# Mutating a nanobody against a biotin carboxyl carrier protein

The target was the acetyl-CoA carboxylase biotin carboxyl carrier protein subunit from Micrococcales, possibly just one domain of it.

Target sequence: LRPLSRRGRMQRRLAERERASGPSQPEGRAPMPGSIVAVHVADGDVVHAGDPLVSIEAMKMEHPVLAPHDGTVHLLVALGDQVRRDQPVARVSEQETA

Starting nanobody (both chains are numbered sequentially): DVQLVESGGGSVQAGGSLRLSCAASGRIDSSYSIAWFRQAPGKEREFVVAILLSLGHESYADSVKGRFTISVDNAKDTVYLQMNSLKPEDTAVYYCAARRGWSRYAGYYDYWGLGTQVTVSS

Predicted starting complex, target first:
Amino acid sequence: LRPLSRRGRMQRRLAERERASGPSQPEGRAPMPGSIVAVHVADGDVVHAGDPLVSIEAMKMEHPVLAPHDGTVHLLVALGDQVRRDQPVARVSEQETA
Amino acid sequence: DVQLVESGGGSVQAGGSLRLSCAASGRIDSSYSIAWFRQAPGKEREFVVAILLSLGHESYADSVKGRFTISVDNAKDTVYLQMNSLKPEDTAVYYCAARRGWSRYAGYYDYWGLGTQVTVSS
Repeated sequence: LRPLSRRGRMQRRLAERERASGPSQPEGRAPMPGSIVAVHVADGDVVHAGDPLVSIEAMKMEHPVLAPHDGTVHLLVALGDQVRRDQPVARVSEQETA
Repeated sequence: DVQLVESGGGSVQAGGSLRLSCAASGRIDSSYSIAWFRQAPGKEREFVVAILLSLGHESYADSVKGRFTISVDNAKDTVYLQMNSLKPEDTAVYYCAARRGWSRYAGYYDYWGLGTQVTVSS
């Protein structure tokens, strides 16, 4: 049984489980509404904490979203997308292994 | 295409300084990162520092923080690595590398120079 759309409900469930699993957030999130004007990494890349993932243009300024910790990137947005405040733009999985 | 040429390598005593240059030619724009990697004999190539040109975002390996500084001269399409307080452990061939976007991993870099030798005597 796959009952529903995966967008709203699944995203909420995943976010809640990941918060309960530890102190780090697995997601880079938009700090304000804006447009994705640059994507600095590819889906599946290995990154370190603090690495730039995407840039958001808001109020004519560019704001990078940085990796919250080391891991493997799963992009949730693409160049040109509009995002809202606190929207996840990438997930960084800590379970990456060399 | 992109070509990278390193210069400025040499021999110095421990505690000394060197400045490496990486002259870039071809189609590098602000979407690229320029990085320095180094490889000592018998060791794997290791990340030293990178800068993402569009953001000016810099990241340094822990072993070089506070001693090495990357900088960019856009007018000359040249990236510099200022190496201060050099230690014998810094002895290696230093490579300049470039890629579109950001990474600290050598395997993700598309363009490489031929390297310049740095030797630090105790």

All structures and changes in binding described here were computed, not measured.

1. Let's talk about histidine 57 to phenylalanine, in the binder's CDR2 loop. It helped predicted binding. His57 had hydrogen-bonded to the backbone of target Gly50 and rested against target Pro52. Phe57 gave up the hydrogen bond but kept the proline contact, and the binder repositioned. Aromatic faces pair well with proline rings, so a more hydrophobic ring may have been worth more than the bond. This variant became the incumbent, the design to beat.

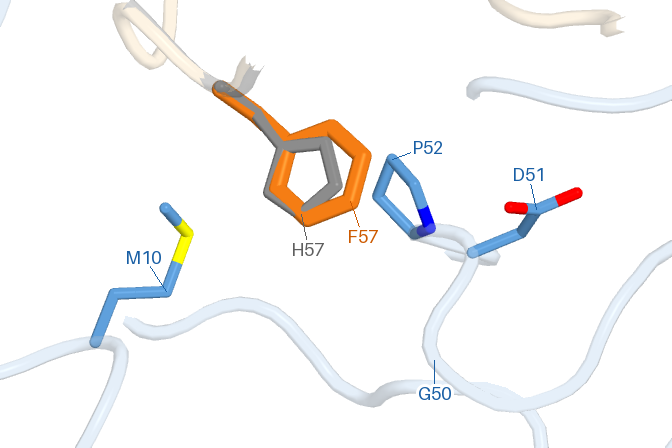
Histidine 57 to phenylalanine near target Gly50, Asp51 and Pro52, with the old side chain in gray, the new one in orange and target residues in blue. The close-ups each come from a single predicted structure, whose polar contacts are dashed; some don't hold up in repeat predictions, and the text doesn't count them.

2. With leucine 53 to glutamine, also in CDR2, the binder was predicted to hold the target less avidly. Neither side chain made a lasting contact with the target, but the binder moved and its neighboring Leu52 lost touch with target Pro52. A polar residue here may have unsettled the loop that presents Leu52. The incumbent stayed.

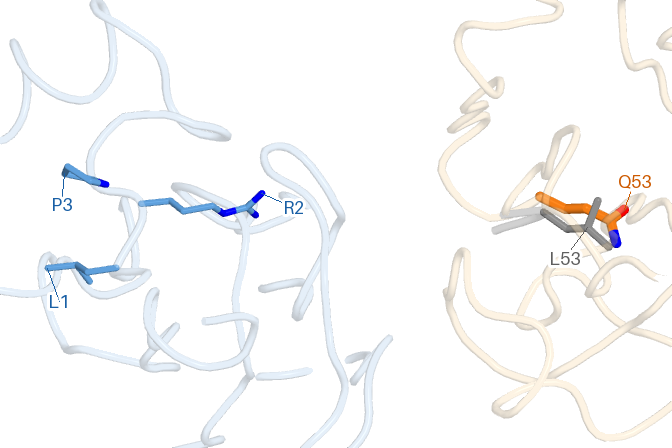
Leucine 53 to glutamine, with target Leu1, Arg2 and Pro3.

3. Consider arginine 104 to glutamate, in CDR3. Relative to the incumbent, predicted affinity was sharply lowered. Glu104 still lay against target His48, as the arginine had, but it brought a negative charge close to target Asp51, and the binding geometry changed. Repulsion between the acids probably contributed, as may the loss of arginine itself. The mutation was dropped.

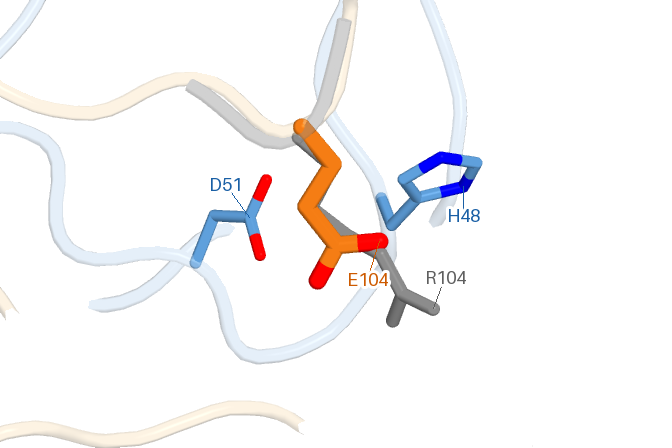
Arginine 104 to glutamate, with target His48 and Asp51.

4. As long as phenylalanine 57 to valine was included, the binder was expected to underperform the incumbent by a wide margin. Phe57 had covered target Pro52, whereas the valine variant could not be placed reliably on the target. Valine is hydrophobic too, but short and branched, which suggests that this position needed the reach or flat face of a ring. Phe57 was retained.

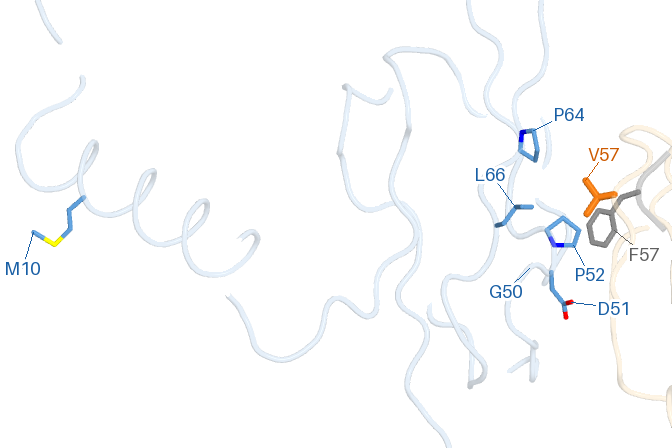
Phenylalanine 57 to valine, with target residues including Gly50, Asp51 and Pro52.

5. With isoleucine 34 to valine, in CDR1, the binder ranked alongside the incumbent in predicted binding. Neither residue engaged the target consistently. Although the binder settled a little differently, trimming one methyl group away from the interface apparently cost nothing. It gained nothing either, so Ile34 remained.

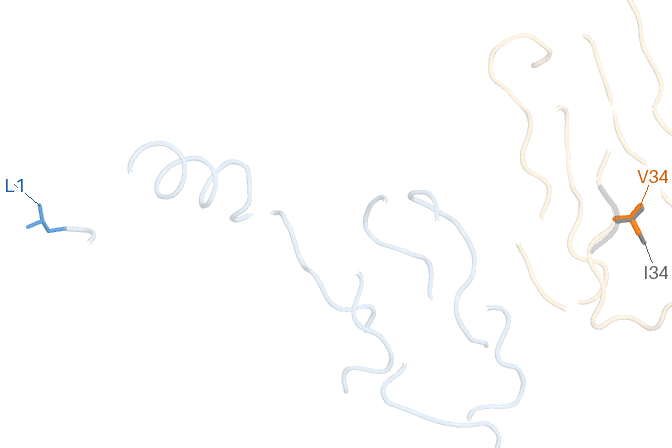
Isoleucine 34 to valine, with target Leu1.

6. Let's talk about leucine 55 to isoleucine, in CDR2. It left predicted binding essentially unchanged. Leu55 had nestled among target His40, Pro52, Glu62 and Pro64. In a rearranged complex, Ile55 kept only Glu62 and Pro64. An aliphatic side chain of the same size seemed sufficient, even without the His40 and Pro52 contacts. The incumbent kept its leucine.

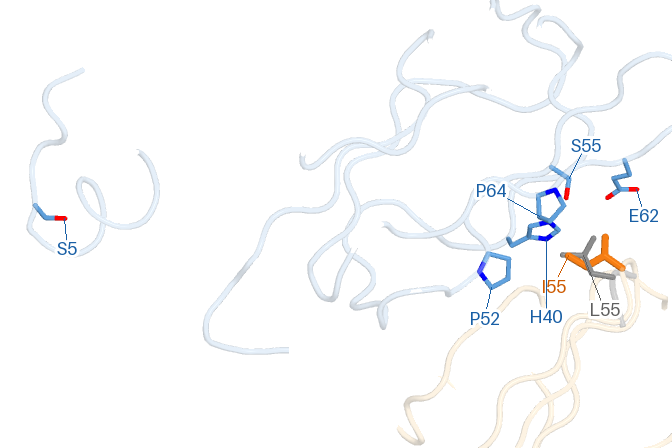
Leucine 55 to isoleucine, with target residues including His40, Pro52, Glu62 and Pro64.

7. With leucine 53 to valine, the modelled binder held the target about as well as before. Its position altered, but valine, like leucine, formed no persistent target contact. Set beside the glutamine variant, this suggested that hydrophobic character mattered more here than exact size, perhaps to support CDR2. Leu53 stayed.

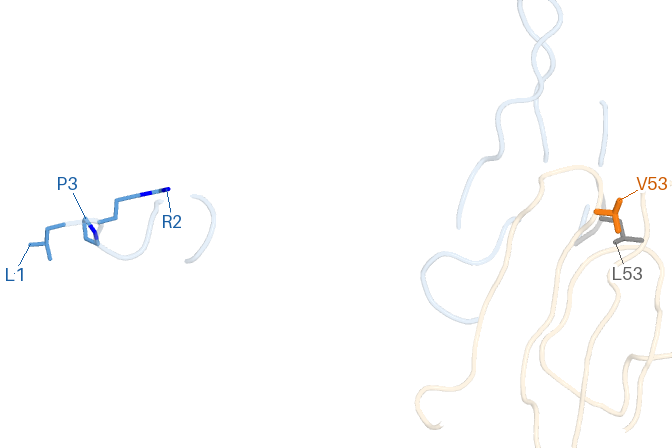
Leucine 53 to valine, with target Leu1, Arg2 and Pro3.

8. Consider serine 54 to arginine, in CDR2. Predicted affinity rose above the incumbent's. Ser54 had only grazed target His40. With the binder reseated, Arg54 lay against target Ala38 and Glu62, both strand residues, and formed a salt bridge with the glutamate. Arginine seems well suited to this spot, with a long stem to cover the surface and a positive tip to meet the acid. This variant became the incumbent, carrying Phe57 and Arg54.

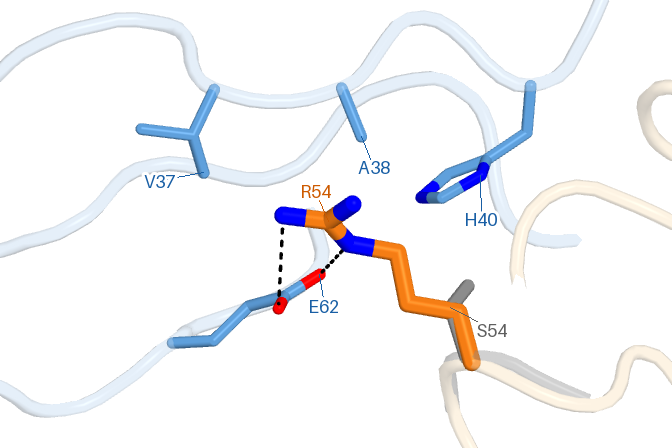
Serine 54 to arginine, with target Val37, Ala38, His40 and Glu62.

9. As long as arginine 54 to isoleucine was included, the binder was predicted to fall far short of the incumbent. The salt bridge to target Glu62 and the contact with target Ala38 disappeared, and Ile54 merely brushed target His40 and Glu62. Hydrophobic bulk apparently could not replace arginine's reach and charge, and Arg54 was kept.

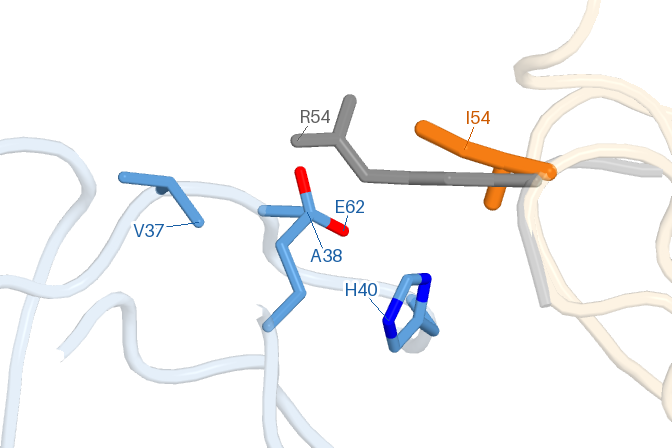
Arginine 54 to isoleucine, with target Val37, Ala38, His40 and Glu62.

10. With tyrosine 105 to methionine, in CDR3, the binder came out level with the incumbent in predicted binding. Tyr105 had leaned on target Val46, while Met105 found no regular partner on the target. The tyrosine's contact therefore seemed to contribute little, a reminder that a residue can touch the target without being essential. The mutation was not adopted.

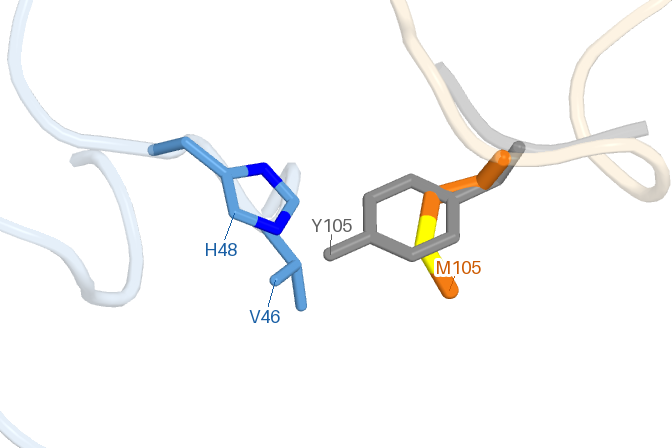
Tyrosine 105 to methionine, with target Val46 and His48.

11. Let's talk about leucine 52 to lysine, in CDR2. It hurt predicted binding badly. Binder Leu52 had fitted against target His40 and Pro52, and with lysine no dependable bound arrangement emerged. A likely reason is that a charged group is costly to bury against those rings, where leucine had supplied a compact nonpolar surface. The incumbent stood.

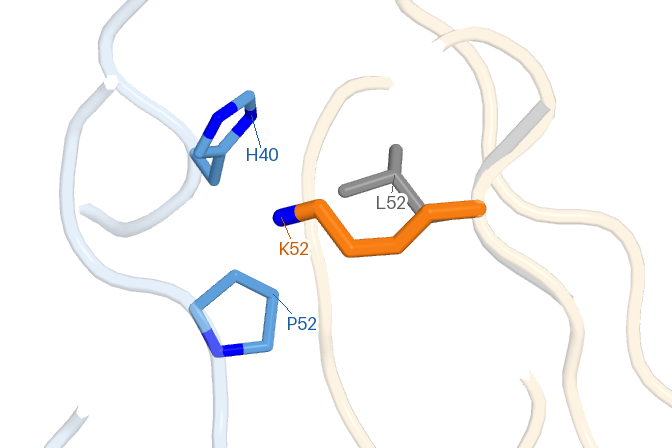
Leucine 52 to lysine, with the variant overlaid on the incumbent's pose beside target His40 and Pro52.

12. With tyrosine 108 to isoleucine, in CDR3, the binder was expected to bind much as before. Tyr108 had rested on target Asp45, which Ile108 only skimmed. Elsewhere, binder Arg104 gained a hydrogen bond to target His48. That bond may have offset a small loss, or the tyrosine may simply have mattered little. Tyr108 remained.

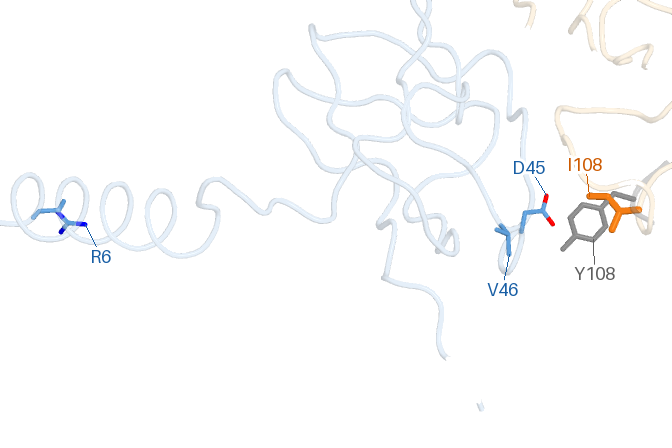
Tyrosine 108 to isoleucine, with target Arg6, Asp45 and Val46.

13. Consider arginine 99 to glutamine, in CDR3. Predicted affinity was lowered relative to the incumbent. Arg99 had made only glancing contact with target Asp45, and Gln99 had no consistent target contact. So faint a touch hardly explains the drop, but opposite charges attract at a distance, and neutral glutamine may have forfeited that pull. Arg99 was retained.

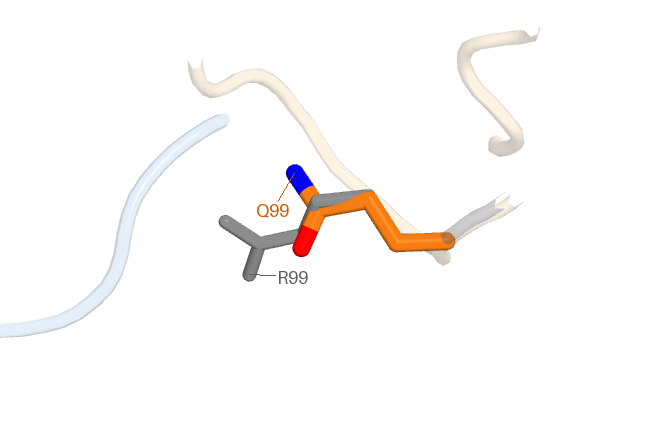
Arginine 99 to glutamine, with no target residue close enough to be drawn.

14. As long as arginine 104 to asparagine was included, the binder was expected to trail the incumbent by a long way. Arg104 had lain along target His48, but the asparagine variant yielded no trustworthy placement. Since asparagine is neutral, repulsion could not account for both substitutions tried here. More likely, arginine's length, positive charge or both were valuable in themselves. The mutation was discarded.

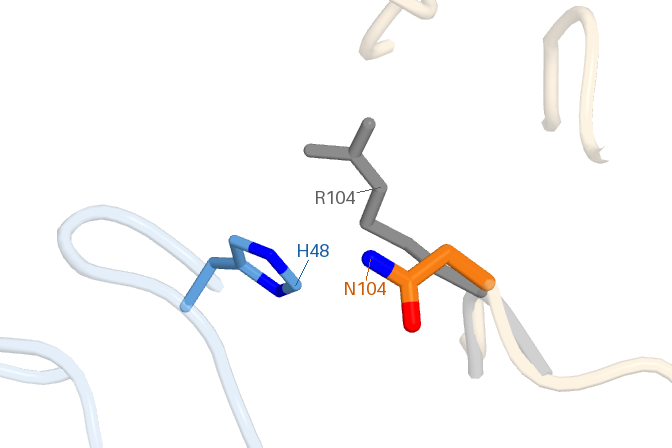
Arginine 104 to asparagine, with the variant overlaid on the incumbent's pose beside target His48.

15. With leucine 55 to tyrosine, the binder ranked far below the incumbent in predicted binding. Leu55 had sat among target His40, Pro52, Glu62 and Pro64, whereas the way the tyrosine variant bound was left uncertain. Given that isoleucine had been tolerated, the space probably accepted a medium aliphatic side chain but not a large, rigid ring with a polar tip. Leu55 stayed.

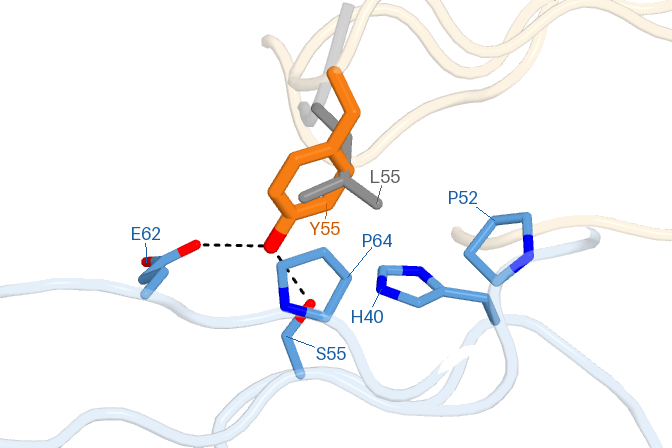
Leucine 55 to tyrosine, with target His40, Pro52, Ser55, Glu62 and Pro64.

16. Let's talk about arginine 54 to asparagine. It greatly weakened predicted binding. Asn54 only grazed target His40, giving up arginine's contact with target Ala38 and its salt bridge to target Glu62. Binder Phe57 also lost contact with target Asp51. Serine, isoleucine and asparagine had now all fared worse than arginine, pointing to a need for length and positive charge. The incumbent was unchanged.

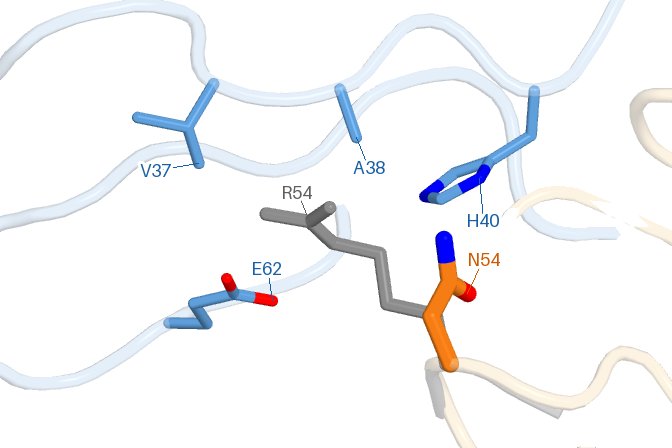
Arginine 54 to asparagine, with target Val37, Ala38, His40 and Glu62.

17. With glycine 101 to glutamine, in CDR3, the binder was predicted to grip the target more avidly. Gly101, lacking a side chain, had scarcely reached target His40. Gln101 hydrogen-bonded to the backbone of target Val39 and Val41 and fitted against His40 and Val41, where a target strand runs into a loop. Glutamine's amide can both donate and accept hydrogen bonds, which probably suited this exposed backbone. The variant became the incumbent, adding Gln101 to Arg54 and Phe57.

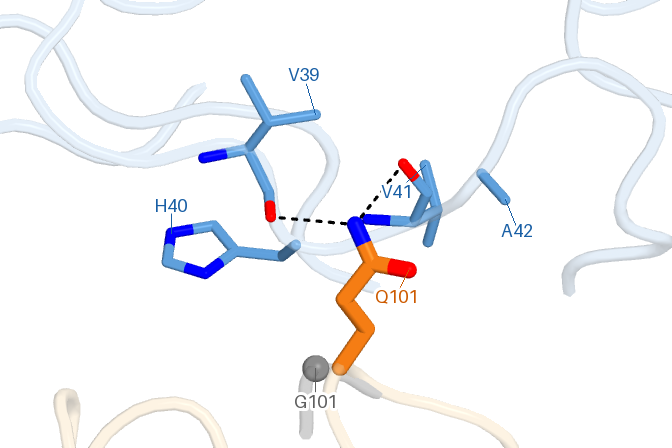
Glycine 101 to glutamine, with target Val39, His40, Val41 and Ala42.

18. Consider tyrosine 108 to asparagine. Predicted affinity was neither appreciably raised nor lowered. In this incumbent, Tyr108 had rested on target Asp45 and hydrogen-bonded to the backbone of target Val46. Asn108 kept only a faint touch on Asp45, and binder Trp102 lost its contact with target Pro52. Together with the isoleucine result, this suggested that position 108 was permissive. The incumbent kept Tyr108.

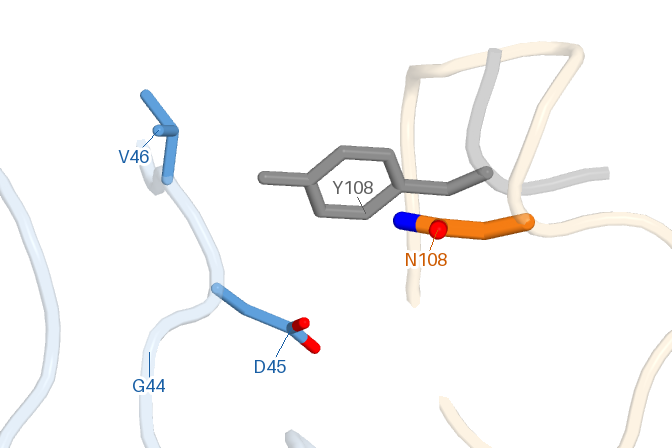
Tyrosine 108 to asparagine, with target Gly44, Asp45 and Val46.

19. As long as tryptophan 102 to leucine was included in CDR3, the binder was predicted to perform far worse than the incumbent. Trp102 had shared a backbone-to-backbone hydrogen bond with target His40, hydrogen-bonded to target Asp51, and covered Asp51 and Pro52. Leu102 instead lay against target Glu62 and bonded to its backbone. Binder Leu52 came away from target Pro52, binder Arg54 stopped resting on target Glu62, and binder Tyr108 lost its bond to target Val46. Such widespread changes suggest that the indole, a broad ring with its own hydrogen-bond donor, held the interface in register. Trp102 was kept.

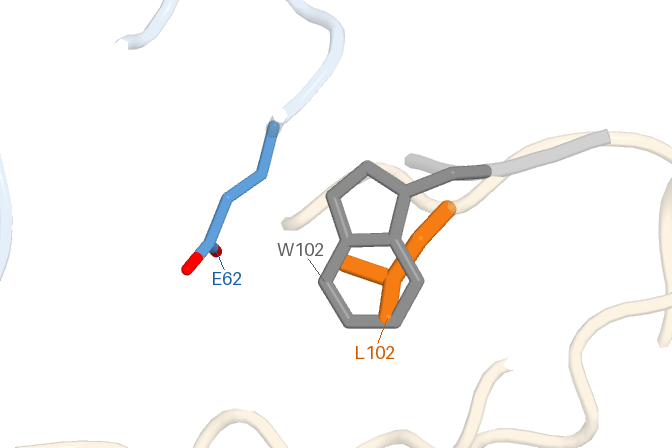
Tryptophan 102 to leucine, with target Glu62.

The best design overall was the variant from step 17, which combined histidine 57 to phenylalanine, serine 54 to arginine and glycine 101 to glutamine. It was predicted to bind far better than the starting nanobody, and its interface was modelled with confidence.

Final sequence: DVQLVESGGGSVQAGGSLRLSCAASGRIDSSYSIAWFRQAPGKEREFVVAILLRLGFESYADSVKGRFTISVDNAKDTVYLQMNSLKPEDTAVYYCAARRQWSRYAGYYDYWGLGTQVTVSS

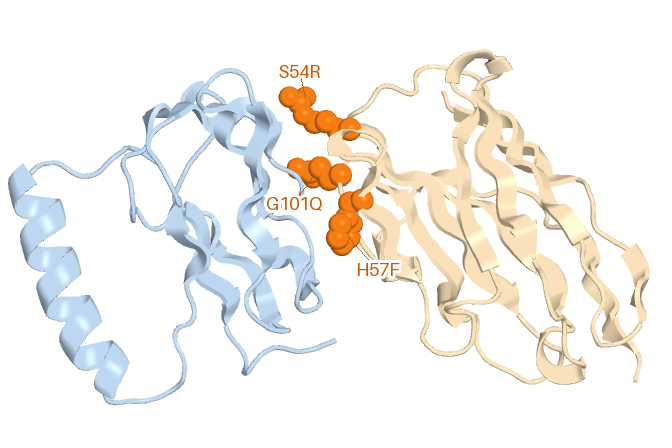
The whole final complex, with the target in pale blue, the binder in pale orange and the side chains that differ from the start as orange spheres.

So what did this target want from a binder? The predictions favored nonpolar and aromatic cover over the target's His40, Asp51 and Pro52. On the binder, that meant leucine at 52, a medium aliphatic residue at 55, phenylalanine at 57 and tryptophan at 102. Glutamine at 101 added hydrogen bonds to the target backbone on either side of His40.

Around that core, the predictions favored long, positive side chains. In the final model, binder Arg54 and Arg99 formed salt bridges with target Glu62 and Asp45, respectively, while binder Arg104 rested on and hydrogen-bonded to target His48. Binder position 53 did best when hydrophobic, and positions 34, 105 and 108 tolerated the substitutions tried.

The predictions argued against a charged residue at binder position 52, a polar one at 53, a bulky ring at 55, and smaller aliphatic residues in place of the rings at 57 and 102. They also disfavored replacing the arginines at 54, 99 and 104 with shorter neutral residues, or putting an acid at 104, close to the target's Asp51.